The starting design is a 63-residue minibinder that lays its first helix against a helical face of an N-acetyltransferase from Parvularcula marina, with its second helix alongside. All structures and outcomes described here are computed predictions, not laboratory measurements.

Target sequence: MTGTSFAEKLAGTRIETDAGAYILLPARPDDAEFANGLLKQTMDNYVRATWDDEADIAAYYVRNAFEGRAEDTLVLYRQGKEGREPVGAVTAHAHLISDGEKAIDLGEIHLLPSVQGQGLGQAIISEIIAKAAPLPVTLMVLEANPARHLYERLGFIVDRPGEGDTAHRLHMIRR

Starting sequence: SNKGFDGPQQKYYQIYLAHLLKRLREEPDAEDYEDTKKEYEELLQFFKENAPDGYEEFMEKVQ

This is the structural model for those sequences.
């Protein structure tokens, strides 16, 4: 087993859009406040559409917290005239799926509102797909989250519904 | 000290830990009791190590 993580393969990836230049860099412990805040900012509506009980909502944020996936997380920076600013977070790692097949799991991809709507999410996912090849890419998405439609446009299909600890999610895969 | 935890995140840990503890106290015969206990103990230790101020606040509330 190699010691090189998939996050290390993504490190230094540059993305350009009509609106700017961006780079993925490995997360540091100091990024926890940004990453957890971004998770809440981008997901809270869908989480609260899924669960009513504060214990269930807290469980979501504890189980998806930066601290539990820090080594698989990169921060997306926008390159500006006076330096870089954090504008997103991406989590991805290698794993085995149900038949022992190797795959890359896309754990999260979140962008600040200020950089949404310019195709940046699609560009990041396309880089992940390219660097994962020939391995399939998997993810889970809350049923309430419309991001499923972006994933479908990129060739992901619903593999199976979630159950138990993955209830209310869909498992998606792109081969 | 906030060693990678912000205030809202520490609050989620407190809420979830309290929920797990309540289940352990109220449902000692649950089929998943040992799984719940393991999750509680592991999460509590992680919380103590990484957010000691939030941990101390939690322990004061549940004693």
């Amino acid at each position: 087993m190699t010691g090189t993580s998939f996050a290390e393969k993504l490190a230094g990836t540059r993305i350009e859009t009509d609106a700017g230049a961006y780079i993925l860099l490995p997360a540091r412990p100091d990024d926890a406040e940004f990453a957890n805040g971004l998770l809440k900012q981008t997901m809270d509506n869908y989480v609260r559409a899924t669960w009513d009980d504060e214990a269930d909502i807290a469980a979501y944020y504890v189980r998806n917290a930066f601290e539990g996936r820090a080594e698989d997380t990169l921060v997306l920076y926008r390159q500006g005239k006076e330096g870089r600013e954090p504008v997103g977070a991406v989590t991805a790692h290698a794993h085995l799926i149900s038949d022992g097949e190797k795959a890359i799991d896309l754990g999260e991809i979140h962008l600040l509102p200020s950089v949404q709507g310019q195709g940046l999410g699609q560009a990041i996912i396309s880089e992940i797909i390219a660097k994962a090849a020939p391995l399939p890419v998997t993810l889970m998405v809350l049923e309430a989250n419309p991001a499923r439609h972006l994933y479908e446009r990129l060739g992901f299909i619903v593999d199976r519904p979630g159950e138990g600890d993955t209830a209310h999610r869909l498992h998606m895969i792109r081969r | 000290s906030n060693k990678g935890f912000d205030g809202p995140q520490q609050k989620y840990y407190q809420i979830y830990l309290a929920h797990l503890l309540k289940r352990l106290r109220e449902e000692p015969d649950a089929e998943d009791y040992e799984d719940t206990k393991k999750e509680y103990e592991e999460l509590l230790q992680f919380f103590k190590e990484n957010a000691p101020d939030g941990y101390e606040e939690f322990m004061e509330k549940v004693q």

On binder helix 1, Gln9, Tyr12, Tyr13, Ile15, Tyr16 and His19 follow the target helix spanning Ala55 to Arg63. From helix 2, Glu39, Leu43 and Phe46 meet target Arg63, Val62 and Glu67, respectively. Each step modifies the parent sequence, meaning the best design so far.

The first step makes P8D and Q9Y in helix 1, and predicted affinity rises. Asp8 forms a salt bridge with target Lys40, where proline had no lasting contact. Tyr9 trades glutamine's hydrogen bond to the target's Tyr61 backbone for one to the Asn36 backbone, and packs against both residues. Together these gains appear to outweigh losses that include binder Tyr12's hydrogen bond to Lys40. Both substitutions are kept.

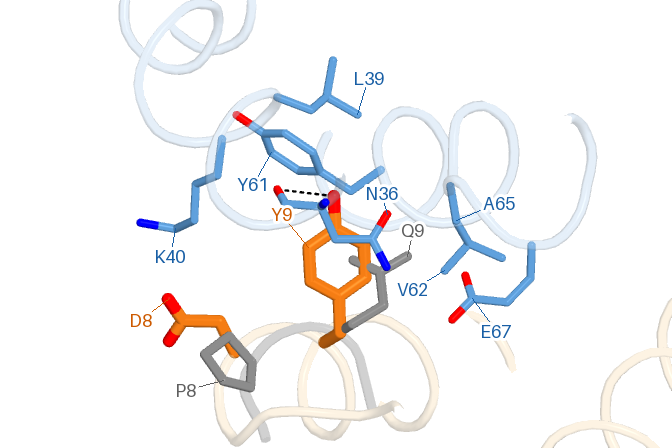
P8D and Q9Y near target Asn36, Lys40 and Tyr61, with old side chains gray, new ones orange and target residues blue. Dashes in these pictures mark polar contacts in a single prediction; the text goes by what most predictions agree on, which may be fewer bonds.

D6E, in the loop before helix 1, leaves predicted affinity about level and is not kept. Asp6 has no stable partner here, and the longer glutamate approaches the like charge of target Glu33, perhaps offsetting packing gained elsewhere.

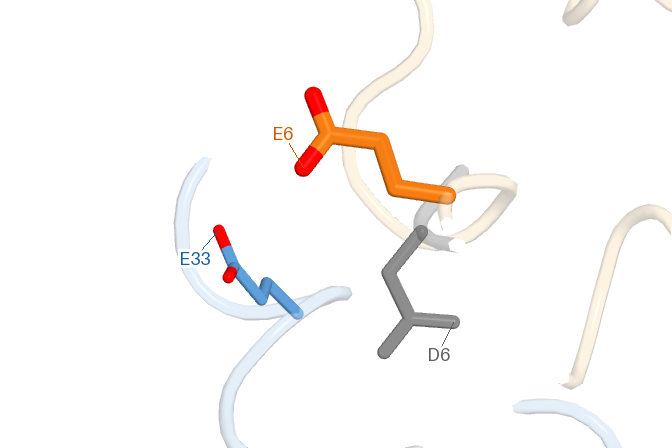
D6E beside target Glu33.

With Y16M, L43Y and F46P, the design ranks lower. Met16 and Tyr43 both lie against target Val62 and Arg63, but methionine cannot reproduce Tyr16's hydrogen bond to Arg63. Pro46 gives up the contact with target Glu67 and may also distort helix 2.

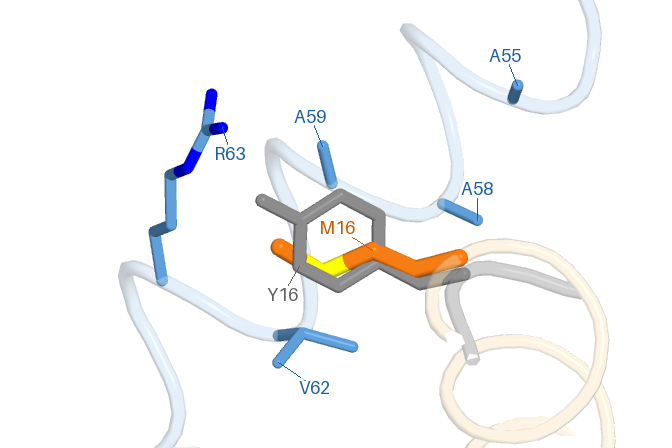
Y16M with target Ala59, Val62 and Arg63.

Pairing E39D with L43W in helix 2 makes predicted affinity fall sharply. The shorter Asp39 loses the salt bridge to target Arg63. Trp43 extends leucine's contact with target Val62 onto Arg63, and its bulk may crowd that site.

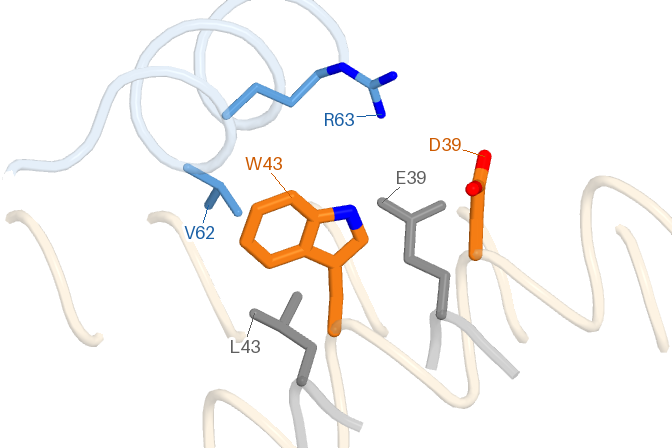
E39D and L43W near target Val62 and Arg63.

The loop substitution F5I ranks about the same, so the parent sequence stands. Phe5 only grazes target Glu67 and isoleucine finds no regular contact, suggesting that little depends on this side chain.

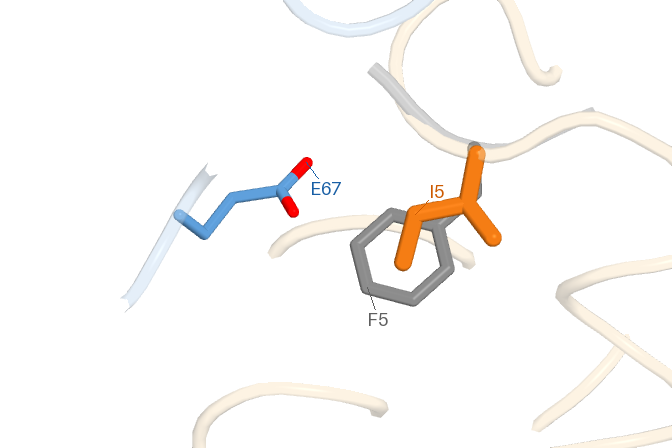
F5I with target Glu67.

Predicted affinity decreases with G4R and Y13L. Loop residue Arg4, like the glycine, merely brushes the target around Ala32 and Glu67, while Leu13 retains tyrosine's contact with target Val62. The contacts do not explain the decrease.

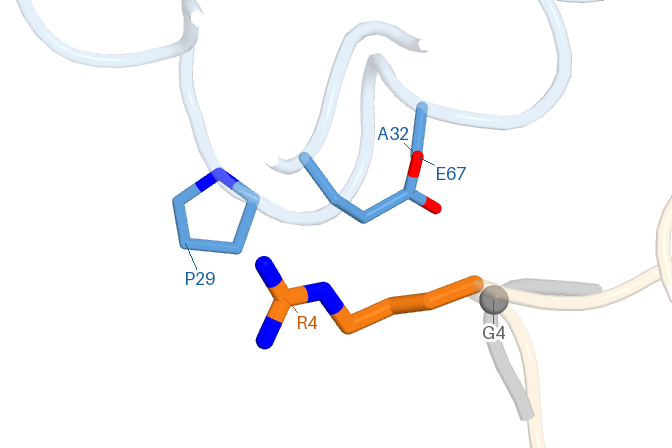
G4R near target Pro29, Ala32 and Glu67.

The next step combines F5M, Y12F and F58Y, and ranks higher. Neither Met5 nor Tyr58, in helix 3, engages the target. Phe12 sits against target Lys40, Ala58 and Tyr61 as tyrosine did. Shedding a hydroxyl with no target partner may suit this largely nonpolar patch, though that effect is not isolated. All three enter the parent sequence.

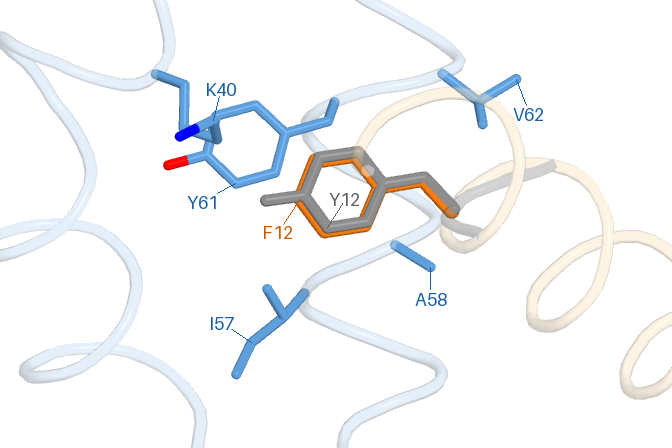
Y12F among target Lys40, Ala58 and Tyr61.

M5F, Y9D, F12Y and Y13F together bring a large decrease in predicted affinity. Asp9 loses tyrosine's contacts with target Asn36 and Tyr61 and pairs with Lys40, which binder Asp8 releases. Phe13 stays on target Val62. Tyr12 gains a hydrogen bond to target Arg48 and Phe5 reaches Glu67, but apparently neither compensates.

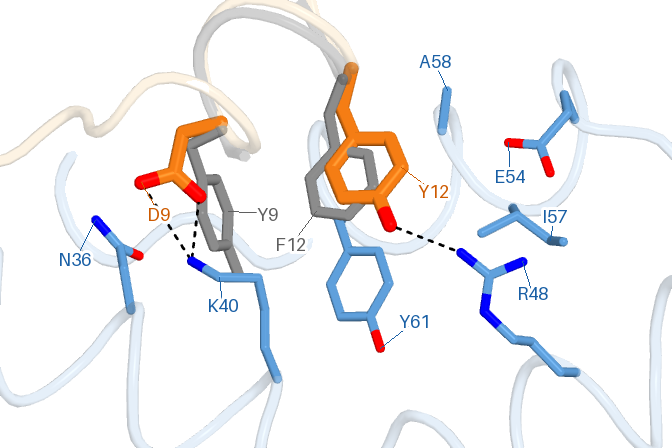
Y9D and F12Y with target Asn36, Lys40, Arg48 and Tyr61.

Under M5F, Y9Q, F12Y and D53E, predicted affinity falls steeply. Gln9 still touches target Asn36 but lacks the backbone hydrogen bond and the packing on Tyr61, and Tyr12 slips off target Lys40. These losses seem likelier causes than Phe5, which gains contact, or Glu53, which lies outside the interface.

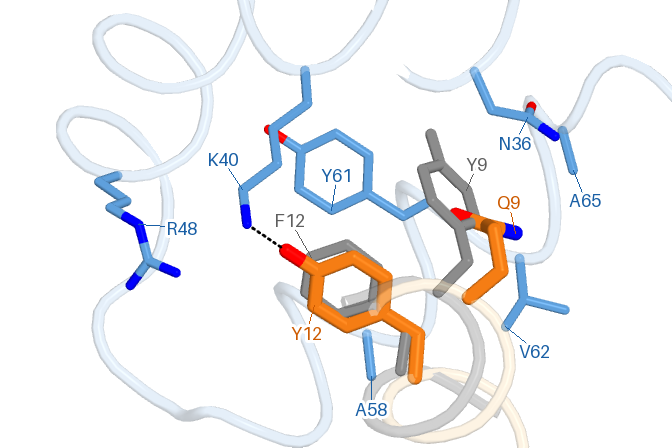
Y9Q and F12Y near target Asn36, Lys40 and Tyr61.

Y13F alone makes no appreciable difference to the ranking and is set aside. The ring still covers target Val62 and now reaches Ala65, while binder Tyr9 loses its backbone hydrogen bond. The hydroxyl of Tyr13 looks dispensable.

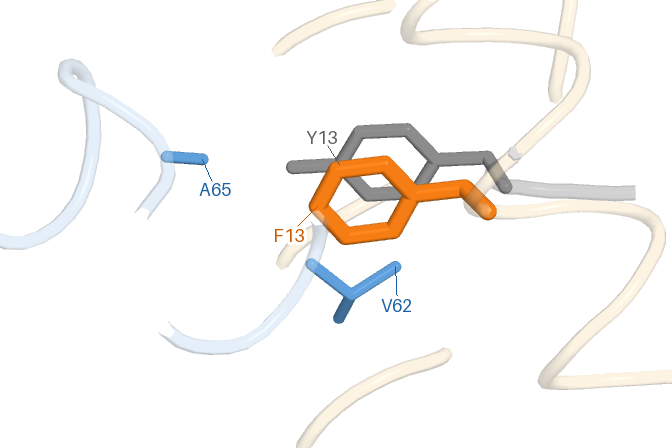
Y13F beside target Val62 and Ala65.

Predicted affinity increases with Q10V, D29N, E41D and K61M, and all four carry forward. None of these positions holds a contact with the target before or after, so the interface offers no explanation. An effect on the binder's own fold is possible.

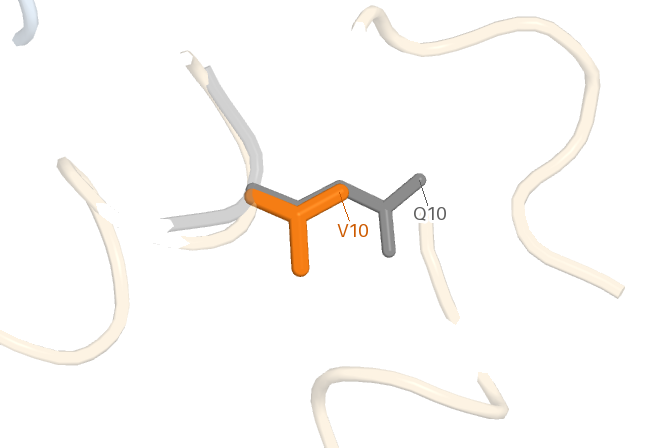
Q10V, with no target residue near enough to draw.

F12W with E39I ranks level with the parent sequence and is not adopted. Trp12 meets the same target residues as phenylalanine: Lys40, Ala58 and Tyr61. Ile39 forfeits the salt bridge to target Arg63, so either that bridge matters little or the larger ring makes up for it.

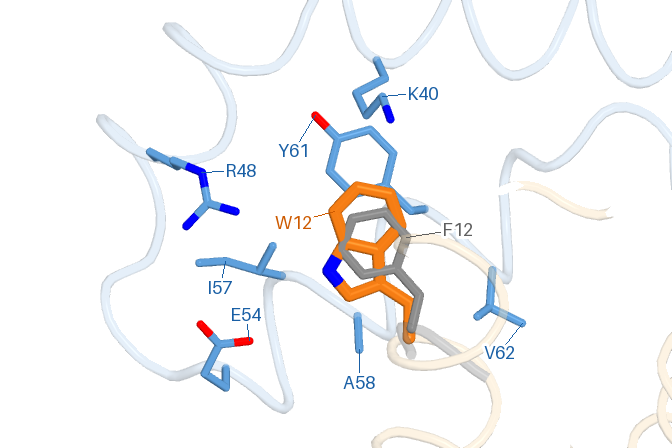
F12W among target Lys40, Ala58 and Tyr61.

When F12L is made alone, predicted affinity falls. Leucine keeps contact with target Ala58 and Tyr61 but not Lys40, and binder Asp6 moves near the like-charged target Glu33. A broad aromatic ring seems to fill this site better.

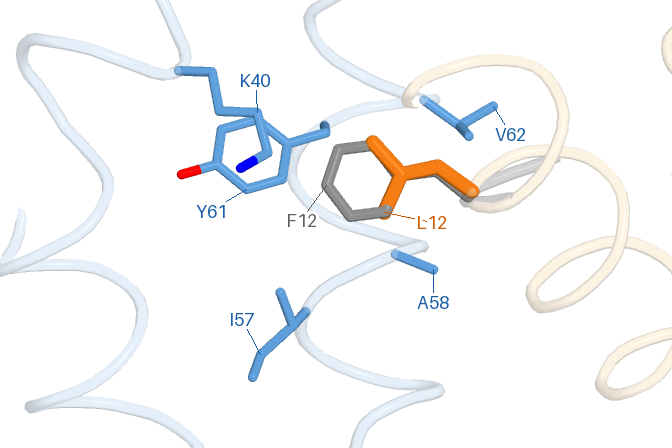
F12L with target Lys40, Ala58 and Tyr61.

The pair Y9Q and F12Y ranks far lower. Gln9 hydrogen-bonds to the target's Tyr61 backbone instead of Asn36 and loses the ring's packing on both, while Tyr12 leaves target Lys40. Restoring these two starting residues is enough for a large drop, though their shares cannot be separated.

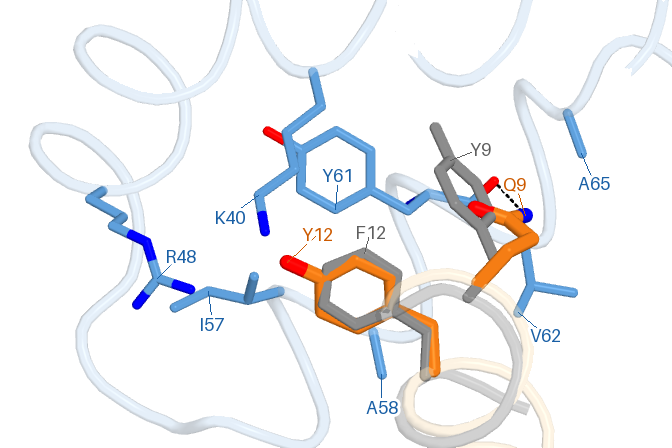
Y9Q and F12Y beside target Lys40, Ala58 and Tyr61.

With F46Q in helix 2, predicted affinity rises, and the substitution joins the parent sequence. Gln46 keeps the contact with target Glu67, which binder Asn50 now also touches. Binder Asp8 stops packing against target Lys40 but retains its salt bridge. A polar amide is plausibly a better neighbor for glutamate than a hydrophobic ring.

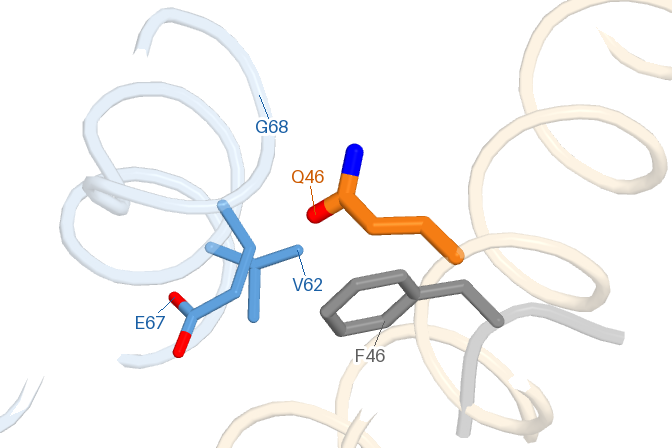
F46Q near target Val62, Glu67 and Gly68.

A step with Y9H, F12Y, Y13R and N50H sees predicted affinity decrease greatly. Most contacts survive, including the hydrogen bond from position 9 to target Asn36, and Tyr12 adds one to target Arg48. However, target Lys40 loses the packing from Tyr9 and the salt bridge from Asp6 that the parent sequence now provides. Arg13 also puts a charge by the target's nonpolar Val62, which may add to the cost.

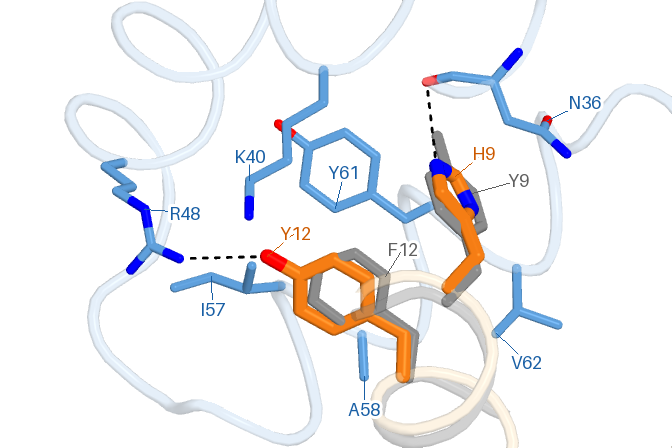
Y9H and F12Y with target Asn36, Lys40, Arg48 and Tyr61.

The combination of D8P, Y9M, Q46F and Y58F ranks much lower. Binder positions 6 and 8 lose their salt bridges to target Lys40. Met9 rests on target Asn36 and Tyr61 without tyrosine's hydrogen bond, and although Phe46 touches target Glu67, binder Asn50 no longer does. Several losses probably add up.

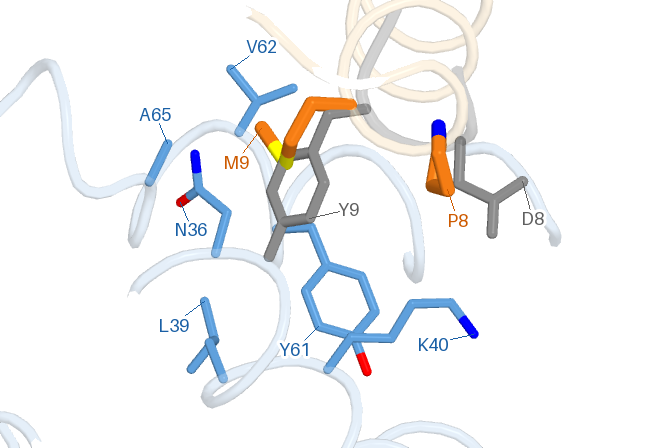
D8P and Y9M near target Asn36, Lys40 and Tyr61.

After I15A, Y16R, E39D and L43R, predicted affinity falls a long way. The variant cannot be placed reliably on the target, so its contacts are unknown. The replaced residues covered the target helix from Glu54 to Arg63, and losing that packing while bringing arginines near Arg63 is a likely cause.

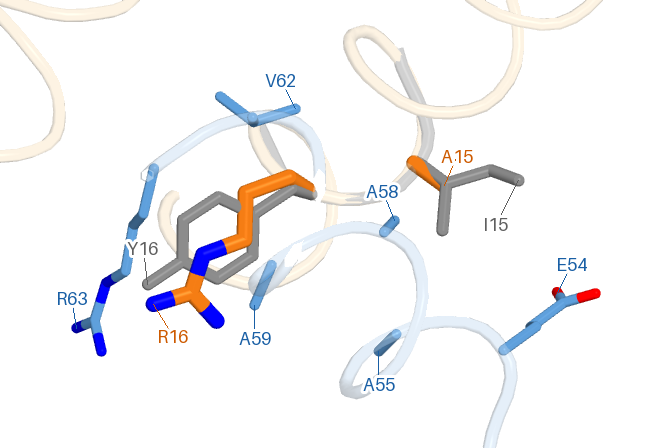
I15A and Y16R, overlaid on the parent sequence's pose, with target Glu54, Ala58, Val62 and Arg63.

The best design overall is the one produced by the F46Q step. It carries F5M, P8D, Q9Y, Q10V, Y12F, D29N, E41D, F46Q, F58Y and K61M, ranks far higher than the start, and has a confidently predicted interface.

Final sequence: SNKGMDGDYVKFYQIYLAHLLKRLREEPNAEDYEDTKKEYDELLQQFKENAPDGYEEYMEMVQ

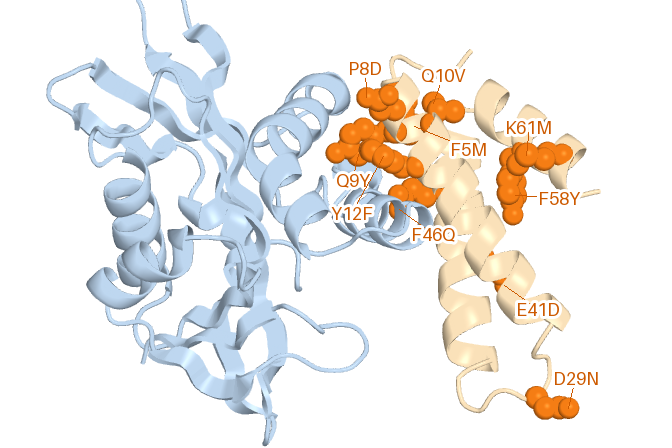
The final complex, with the target pale blue, the binder pale orange and side chains that differ from the start as orange spheres.

The predictions favor a binder with aromatic side chains along helix 1 and polar ones at the edges of the interface. Tyrosine is preferred at position 9, where it packs on target Asn36, Lys40 and Tyr61 and hydrogen-bonds to the Asn36 backbone. Every variant replacing it ranks far lower, though each carries other substitutions too. Position 12 favors phenylalanine over leucine, with tryptophan apparently tolerated. Aspartates at 6 and 8 complement target Lys40, and glutamine at 46 suits target Glu67 better than phenylalanine does.

Along target Glu54 to Arg63, the favored design keeps a ring at 13, together with Ile15, Tyr16, His19 and Leu43, although His19 is never varied and positions 15, 16 and 43 change only in groups. The need for binder Glu39's salt bridge is uncertain. The predictions argue against combinations that strip partners from target Lys40, put arginines or extra bulk near target Val62 and Arg63, or introduce proline into helix 2.